A binder for this site has to cover a broad, largely hydrophobic surface while satisfying the backbone hydrogen bonds of exposed strand edges and accommodating the polar groups around them. The target is a DUF1488 domain-containing protein from Pseudomonas, and the binder is a 92-residue minibinder. All structures and binding effects described here are computed, not measured.

Target sequence: MAKTVSIPVDHFIGNGETPVLIVGRLWSAEQDTAALILANNLTEADAFFADALHASAGNTEADRQELIADHGSDHIITSRTLLT

Starting binder: LPNLTRRERTRLLAEAFLRDVDRAARRDGLPAAGLFVVVLPDDRPVVAVKVRREPGQSEEAFRAVRAAMERIMIAVYRRWRRAGTVTAPLPQ

Computed backbone of the complex, before any changes:
Amino acid sequence: MAKTVSIPVDHFIGNGETPVLIVGRLWSAEQDTAALILANNLTEADAFFADALHASAGNTEADRQELIADHGSDHIITSRTLLT
Amino acid sequence: LPNLTRRERTRLLAEAFLRDVDRAARRDGLPAAGLFVVVLPDDRPVVAVKVRREPGQSEEAFRAVRAAMERIMIAVYRRWRRAGTVTAPLPQ
């Protein structure tokens, strides 16, 4: 028997938070990532974007700091789209 | 209904979202890119698609695919917001 569940999307789409679509990459990556992020502002959204990319890559804080030292930042943002 | 933690529910929703993105991309003839979910502290979801240039793909075609994937993610988000709920498979 295939089992499914109906789930309210409220917790995913961030009740009261701003959903932002960010496109960009870590300096160490060759490919852009498009990510949907729930944040209270764009600065927070950028930080969450970078955090997600580092987590996906298995990076440590030392890896992040190395990118910052080498490039002045750990990531590049190509675009941001607010989904209000 | 199952007693899922907030983090587990968030991950199920994020995975279902990417499934809808993948389905829409396939309908539009777009190549599937790497899909992934990260659940950050405080159960904050990040759903993501790696946008890859295909072998032999022109720069113009690549930029068009990237823009199309962005539009698909936006369209799926807006559809979900209008629906209020989604159906997802239960974890095994």
């Amino acid at each position: 028997m295939a089992k499914t569940v109906s789930i309210p999307v409220d917790h995913f789409i961030g009740n009261g938070e701003t959903p932002v679509l960010i496109v960009g990459r870590l300096w160490s990556a060759e490919q852009d990532t498009a990510a949907l992020i729930l944040a209270n502002n764009l600065t927070e959204a950028d930080a969450f974007f970078a955090d997600a990319l580092h987590a996906s890559a298995g990076n440590t804080e030392a890896d992040r700091q190395e990118l910052i030292a080498d490039h002045g930042s750990d990531h590049i943002i190509t675009s941001r789209t607010l989904l209000t | 209904l199952p007693n899922l933690t907030r983090r587990e529910r968030t991950r199920l929703l994020a995975e279902a979202f990417l499934r809808d993105v993948d389905r829409a991309a396939r309908r539009d003839g777009l190549p599937a890119a790497g899909l992934f979910v990260v659940v950050l502290p405080d159960d904050r979801p990040v759903v993501a698609v790696k946008v890859r240039r295909e072998p032999g793909q022109s720069e113009e075609a690549f930029r068009a695919v990237r823009a199309a994937m962005e539009r698909i993610m936006i369209a799926v988000y807006r559809r979900w917001r209008r629906a209020g709920t989604v159906t997802a498979p239960l974890p095994q």

Each mutant is built on, and compared with, the reference: the best design so far, initially the starting binder.

## Mutant 1: F17E

Binder F17, in helix 1, rests against target F12 and L36. With glutamate in its place, predicted binding is greatly reduced.

E17 finds no stable partner, and binder V47 loses its backbone hydrogen bond to target L36. Binder V47 and W80 also lose touch with target F12. Burying a carboxylate among nonpolar groups is costly, which probably unsettles the surrounding interface.

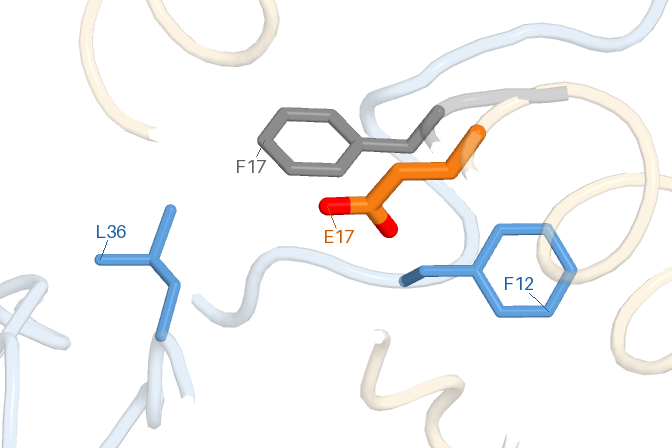
F17E beside target F12 and L36, with the old side chain in gray, the new one in orange and target residues in blue. Throughout, dashed lines are the polar contacts of just the one model drawn; the description keeps to bonds found in a majority of the models.

## Mutant 2: F17L+Y77L

Leucine replaces two binder aromatics: F17, which touches target F12 and L36, and Y77 in helix 2, which touches target I13, P19, L36 and L83. The mutant ranks far worse.

L17 keeps both partners, while L77 meets target F12 and L36 but gives up I13, P19 and L83. The smaller side chains may fill the space less completely, though this pair cannot show how much each contributes.

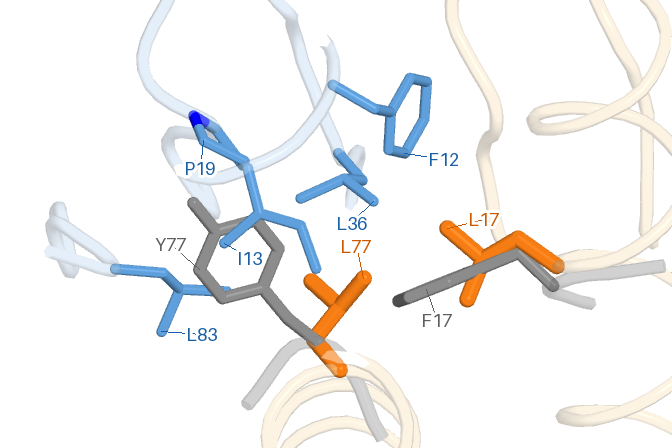
F17L+Y77L with target F12, I13, P19, L36 and L83.

## Mutant 3: I74M

In binder helix 2, I74 lies against target L21 and L83. Exchanging it for methionine leaves predicted binding essentially unchanged, and the reference stays.

M74 retains only the contact with L83. A flexible nonpolar chain seems an adequate replacement, perhaps because binder E70 and M73 also cover target L21.

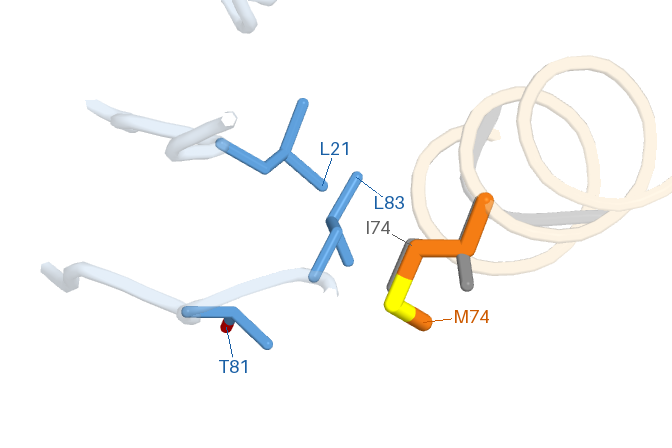
I74M with target L21, T81 and L83.

## Mutant 4: R66W+T85I

Binder R66, in helix 2, forms a salt bridge with target D32, and binder T85, in strand 3, sits against target I7 and P8. Together, the substitutions are predicted to be very harmful.

The mutant cannot be placed reliably on the target, so its contacts are unknown. Trading a charge pair for a bulky ring is a plausible cause, but T85I may also contribute.

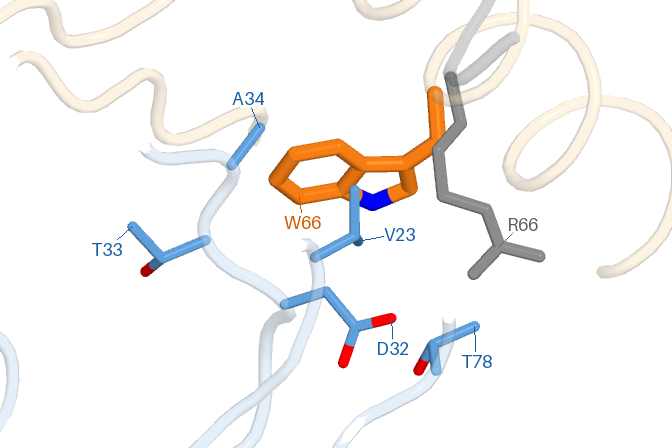
R66W with target V23, D32, T33, A34 and T78.

## Mutant 5: L13F+A14L

Two neighbors in binder helix 1 grow larger: L13, which contacts target I7, V9 and F12, and A14, which contacts F12. The mutant ranks about level with the reference and is not carried forward.

F13 now reaches target F12, L36 and L38, while L14 has no lasting contact. Elsewhere, binder R6 gains a salt bridge to target E17, but binder P2, L12 and F17 each lose some packing. Gains and losses may roughly cancel.

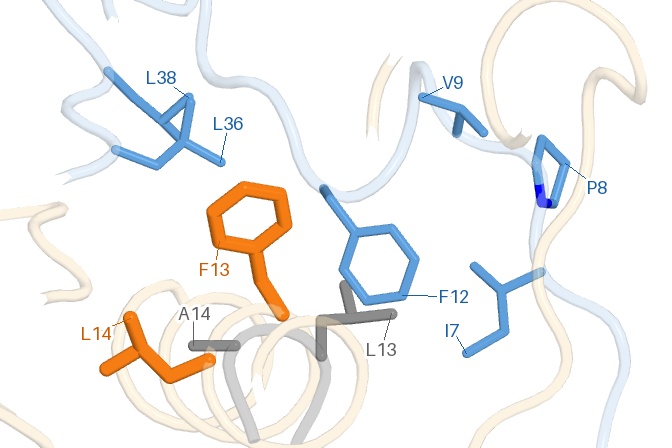
L13F+A14L with target I7, P8, V9, F12, L36 and L38.

## Mutant 6: I74W

Tryptophan replaces binder I74, the helix 2 residue touching target L21 and L83. The substitution is predicted to be harmless but brings no clear gain, so isoleucine stays.

W74 spreads across target P19, V20, L21, L36, T81, L82 and L83, while binder R81 loses contact with target I13. Touching more of the target need not improve predicted binding; here the cost of accommodating the ring may offset its extra coverage.

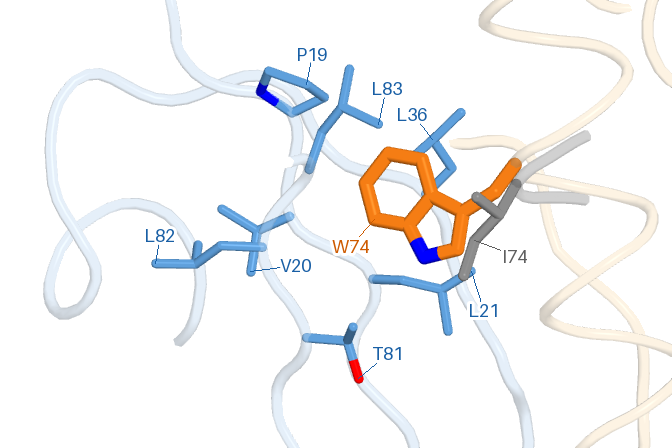
I74W with target P19, V20, L21, L36, T81, L82 and L83.

## Mutant 7: F17V

Valine takes the place of binder F17, whose ring meets target F12 and L36. Computed binding goes down sharply.

V17 holds no consistent contact with the target, and packing is also lost at binder V47, T85 and V86. Hydrophobicity alone is apparently insufficient at this position: a short, branched side chain probably cannot reach the surface that phenylalanine covers.

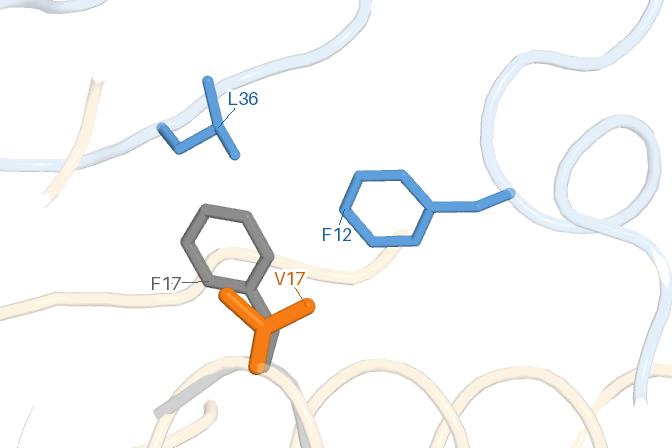
F17V with target F12 and L36.

## Mutant 8: Y77I

Binder Y77 spans target I13, P19, L36 and L83 from helix 2. Isoleucine here is predicted to impair binding severely.

I77 still touches L36 and L83 but misses I13 and P19, and binder F17 loses target F12. This single substitution shows that position 77 matters in its own right. Both isoleucine and the earlier leucine fall short of I13 and P19, suggesting a need for the long, flat tyrosine.

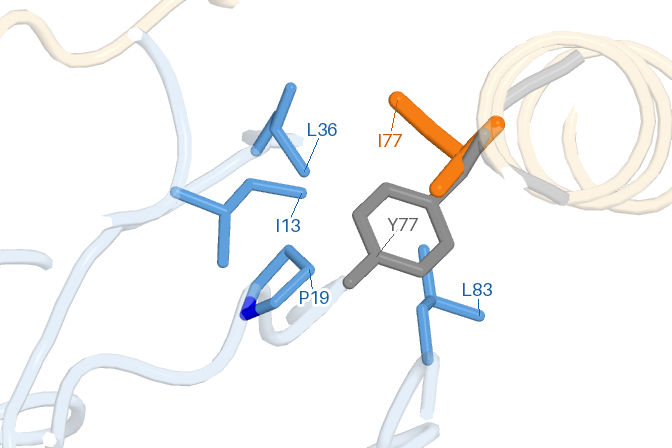
Y77I with target I13, P19, L36 and L83.

## Mutant 9: L12R+L13F

In binder helix 1, L12 touches target I7, and L13 touches target I7, V9 and F12. With arginine and phenylalanine at these positions, predicted binding is about the same, and the reference is retained.

R12 only grazes I7, and F13 keeps F12 alone. Binder P2, F17 and P45 also lose packing, while binder K50 picks up target Q31. The contacts do not explain why these losses cost so little.

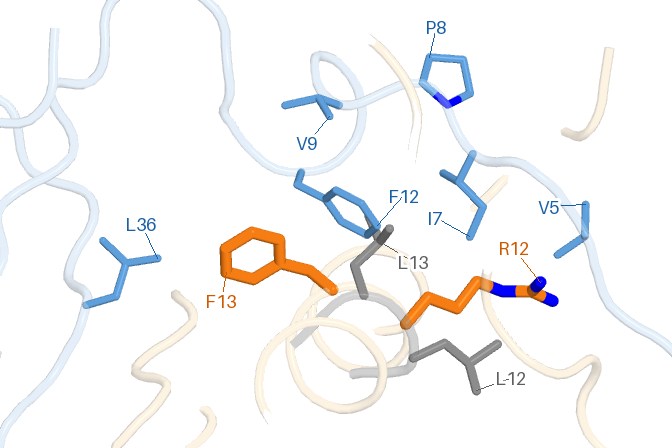
L12R+L13F with target V5, I7, P8, V9, F12 and L36.

## Mutant 10: R9Q

Binder R9, in helix 1, makes only glancing contact with target I7 and H11. With glutamine there, predicted binding is improved, and this mutant becomes the reference.

Q9 forms a hydrogen bond to target H11. The shorter, neutral amide can donate or accept hydrogen bonds, and it probably meets the histidine more readily than the long arginine does.

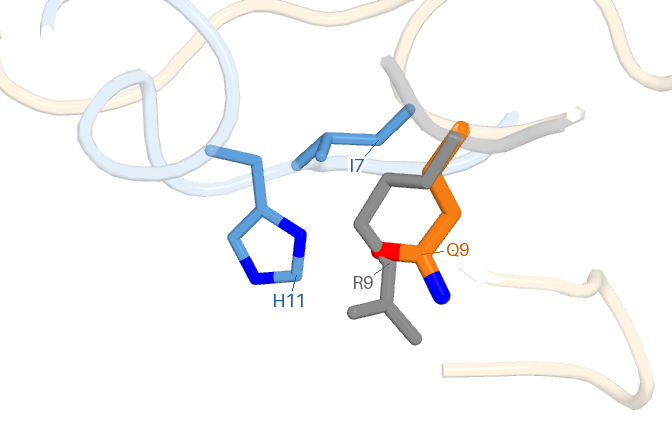
R9Q with target I7 and H11.

## Mutant 11: K50P

In the current reference, binder K50 in strand 2 leans on target Q31. The proline mutant ranks better, so K50P is carried forward alongside R9Q.

P50 merely brushes target Q31, D32 and T33, and binder F36 and A48 lose their contacts with target T33 and A35, respectively. The contacts therefore do not account for the gain. Proline often disrupts strands, but here its ring may hold the backbone in a shape suited to the target.

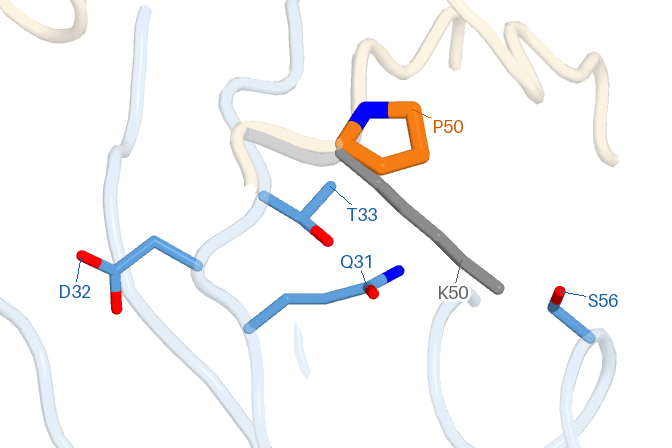
K50P with target Q31, D32, T33 and S56.

## Mutant 12: E70K

Binder E70, in helix 2, lies across target L21 and V23 and hydrogen bonds to target S79. Reversing its charge leaves computed binding about where it was, and the substitution is not kept.

K70 touches L21 and hydrogen bonds to target S79 and T81. The sign of the charge seems to matter little, perhaps because both residues offer a nonpolar stem and a polar tip.

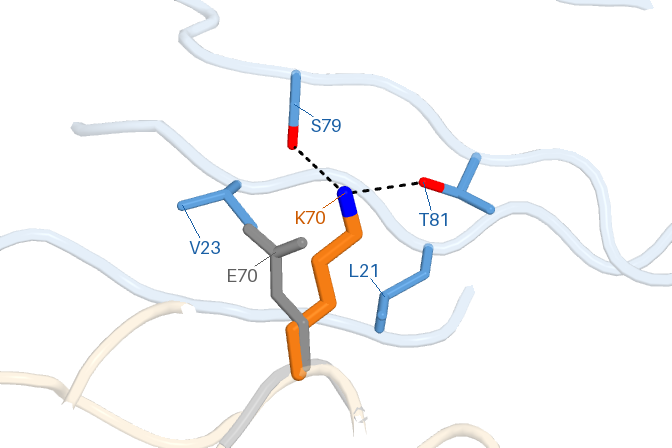
E70K with target L21, V23, S79 and T81.

## Mutant 13: V49I

Binder V49, in strand 2, pairs with target A34 through a backbone hydrogen bond, and isoleucine adds one carbon to its side chain. Predicted binding is greatly reduced.

I49 keeps the backbone bond, yet binder Q9, T10 and L13 all lose their contacts with target H11. One possible reading is that the extra bulk disturbs the binder's own packing and shifts helix 1. Even a conservative substitution can have effects beyond its immediate partners.

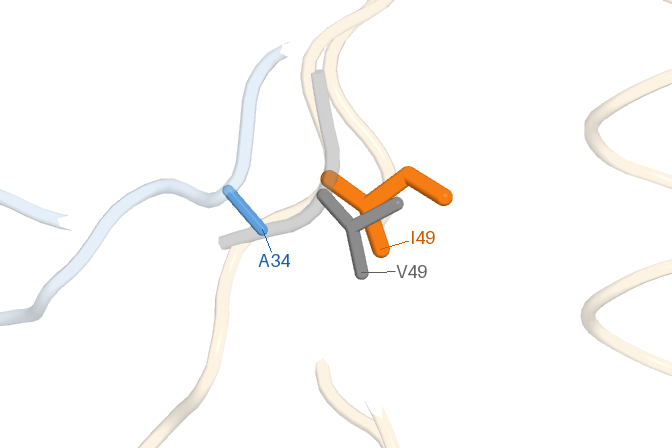
V49I with target A34.

## Mutant 14: W80L

Binder W80, in helix 2, covers target V9, F12 and I13 in the reference. Leucine at this position is predicted to be harmful.

L80 makes only faint contact with V9, and the hydrogen bonds from binder T10 and E70 to the target disappear. The broad indole ring probably shields a nonpolar patch that leucine is too small to cover.

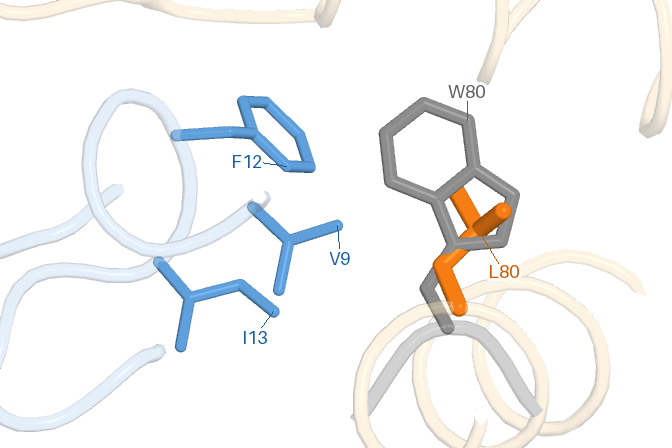
W80L with target V9, F12 and I13.

## Mutant 15: F17W

Tryptophan enlarges the ring at binder F17, which sits against target F12 and L36. This mutant ranks far below the reference.

W17 keeps L36 but loses F12, and binder T10 and L13 lose target H11. Since charged, smaller and larger replacements all fare poorly, the position appears to need the particular size and shape of phenylalanine.

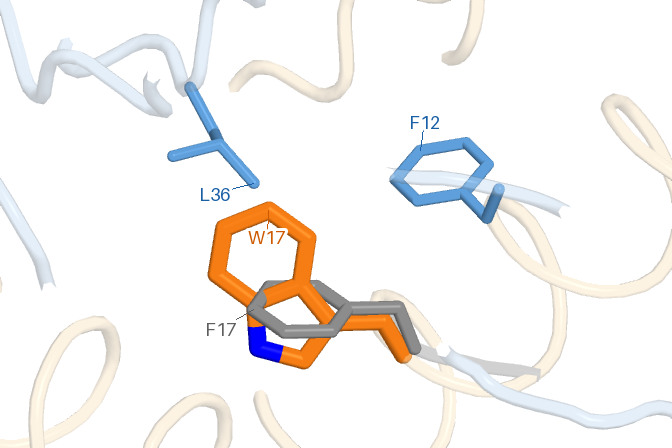
F17W with target F12 and L36.

## Mutant 16: Q9K+F36E

Binder Q9, in helix 1, hydrogen bonds to target H11, while binder F36, in strand 1, rests on target S56. The pair of substitutions is predicted to improve binding and gives the new reference.

K9 lies along target I7 and H11, and E36 hydrogen bonds to S56. A carboxylate may suit the serine hydroxyl better than a phenyl ring does, and lysine's stem may supply useful packing. Neither substitution is tested alone, so the credit cannot be divided.

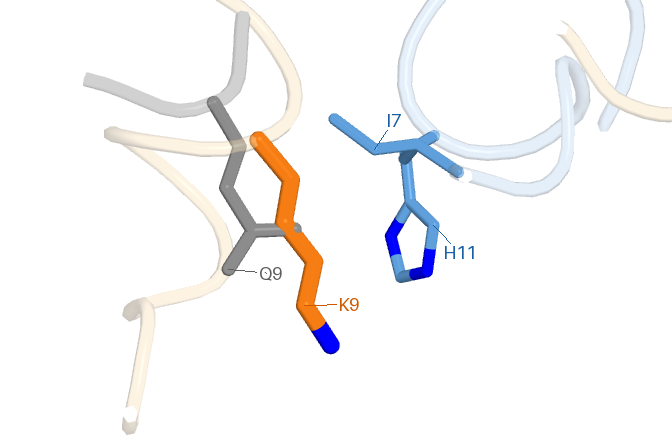
Q9K with target I7 and H11.

## What the predictions favor

The best design overall is mutant 16, which differs from the start by R9K+F36E+K50P. It ranks far better than the start, and its interface is predicted with confidence.

Final binder: LPNLTRREKTRLLAEAFLRDVDRAARRDGLPAAGLEVVVLPDDRPVVAVPVRREPGQSEEAFRAVRAAMERIMIAVYRRWRRAGTVTAPLPQ

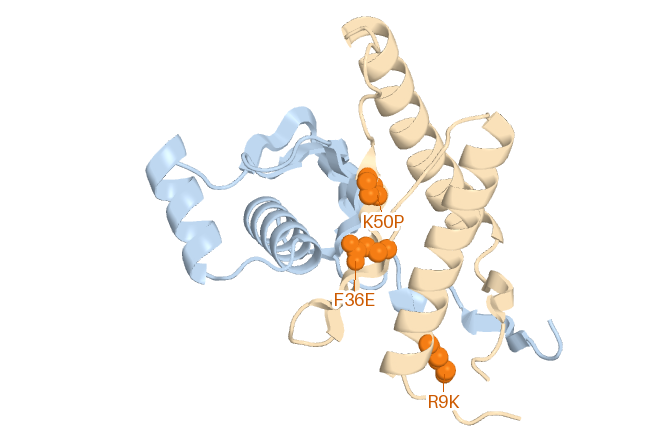
The final complex, with the target in pale blue, the binder in pale orange and side chains that differ from the start as orange spheres.

The predictions favor a binder that combines strand pairing with closely fitted aromatic rings. Binder V47, V49 and V51 bond to the backbone of target L36, A34 and D32, while binder G84, V86, A88 and L90 pair with target V9, I7, V5 and K3. For the hydrophobic surface, the preferred binder residues are phenylalanine at 17 against target F12 and L36, tyrosine at 77 across target I13, P19 and L83, and tryptophan at 80 over target V9 and I13.

Elsewhere on the binder, the predictions favor proline at 50 and either glutamine at 9 or, better, lysine at 9 together with glutamate at 36. Positions 12, 13, 14, 70 and 74 tolerate the replacements tried, without clear gain. The changes to avoid are charging or resizing F17, shrinking Y77 or W80, and enlarging V49. Keeping the salt bridge from binder R66 to target D32 is also prudent, although the evidence comes only from a double mutant.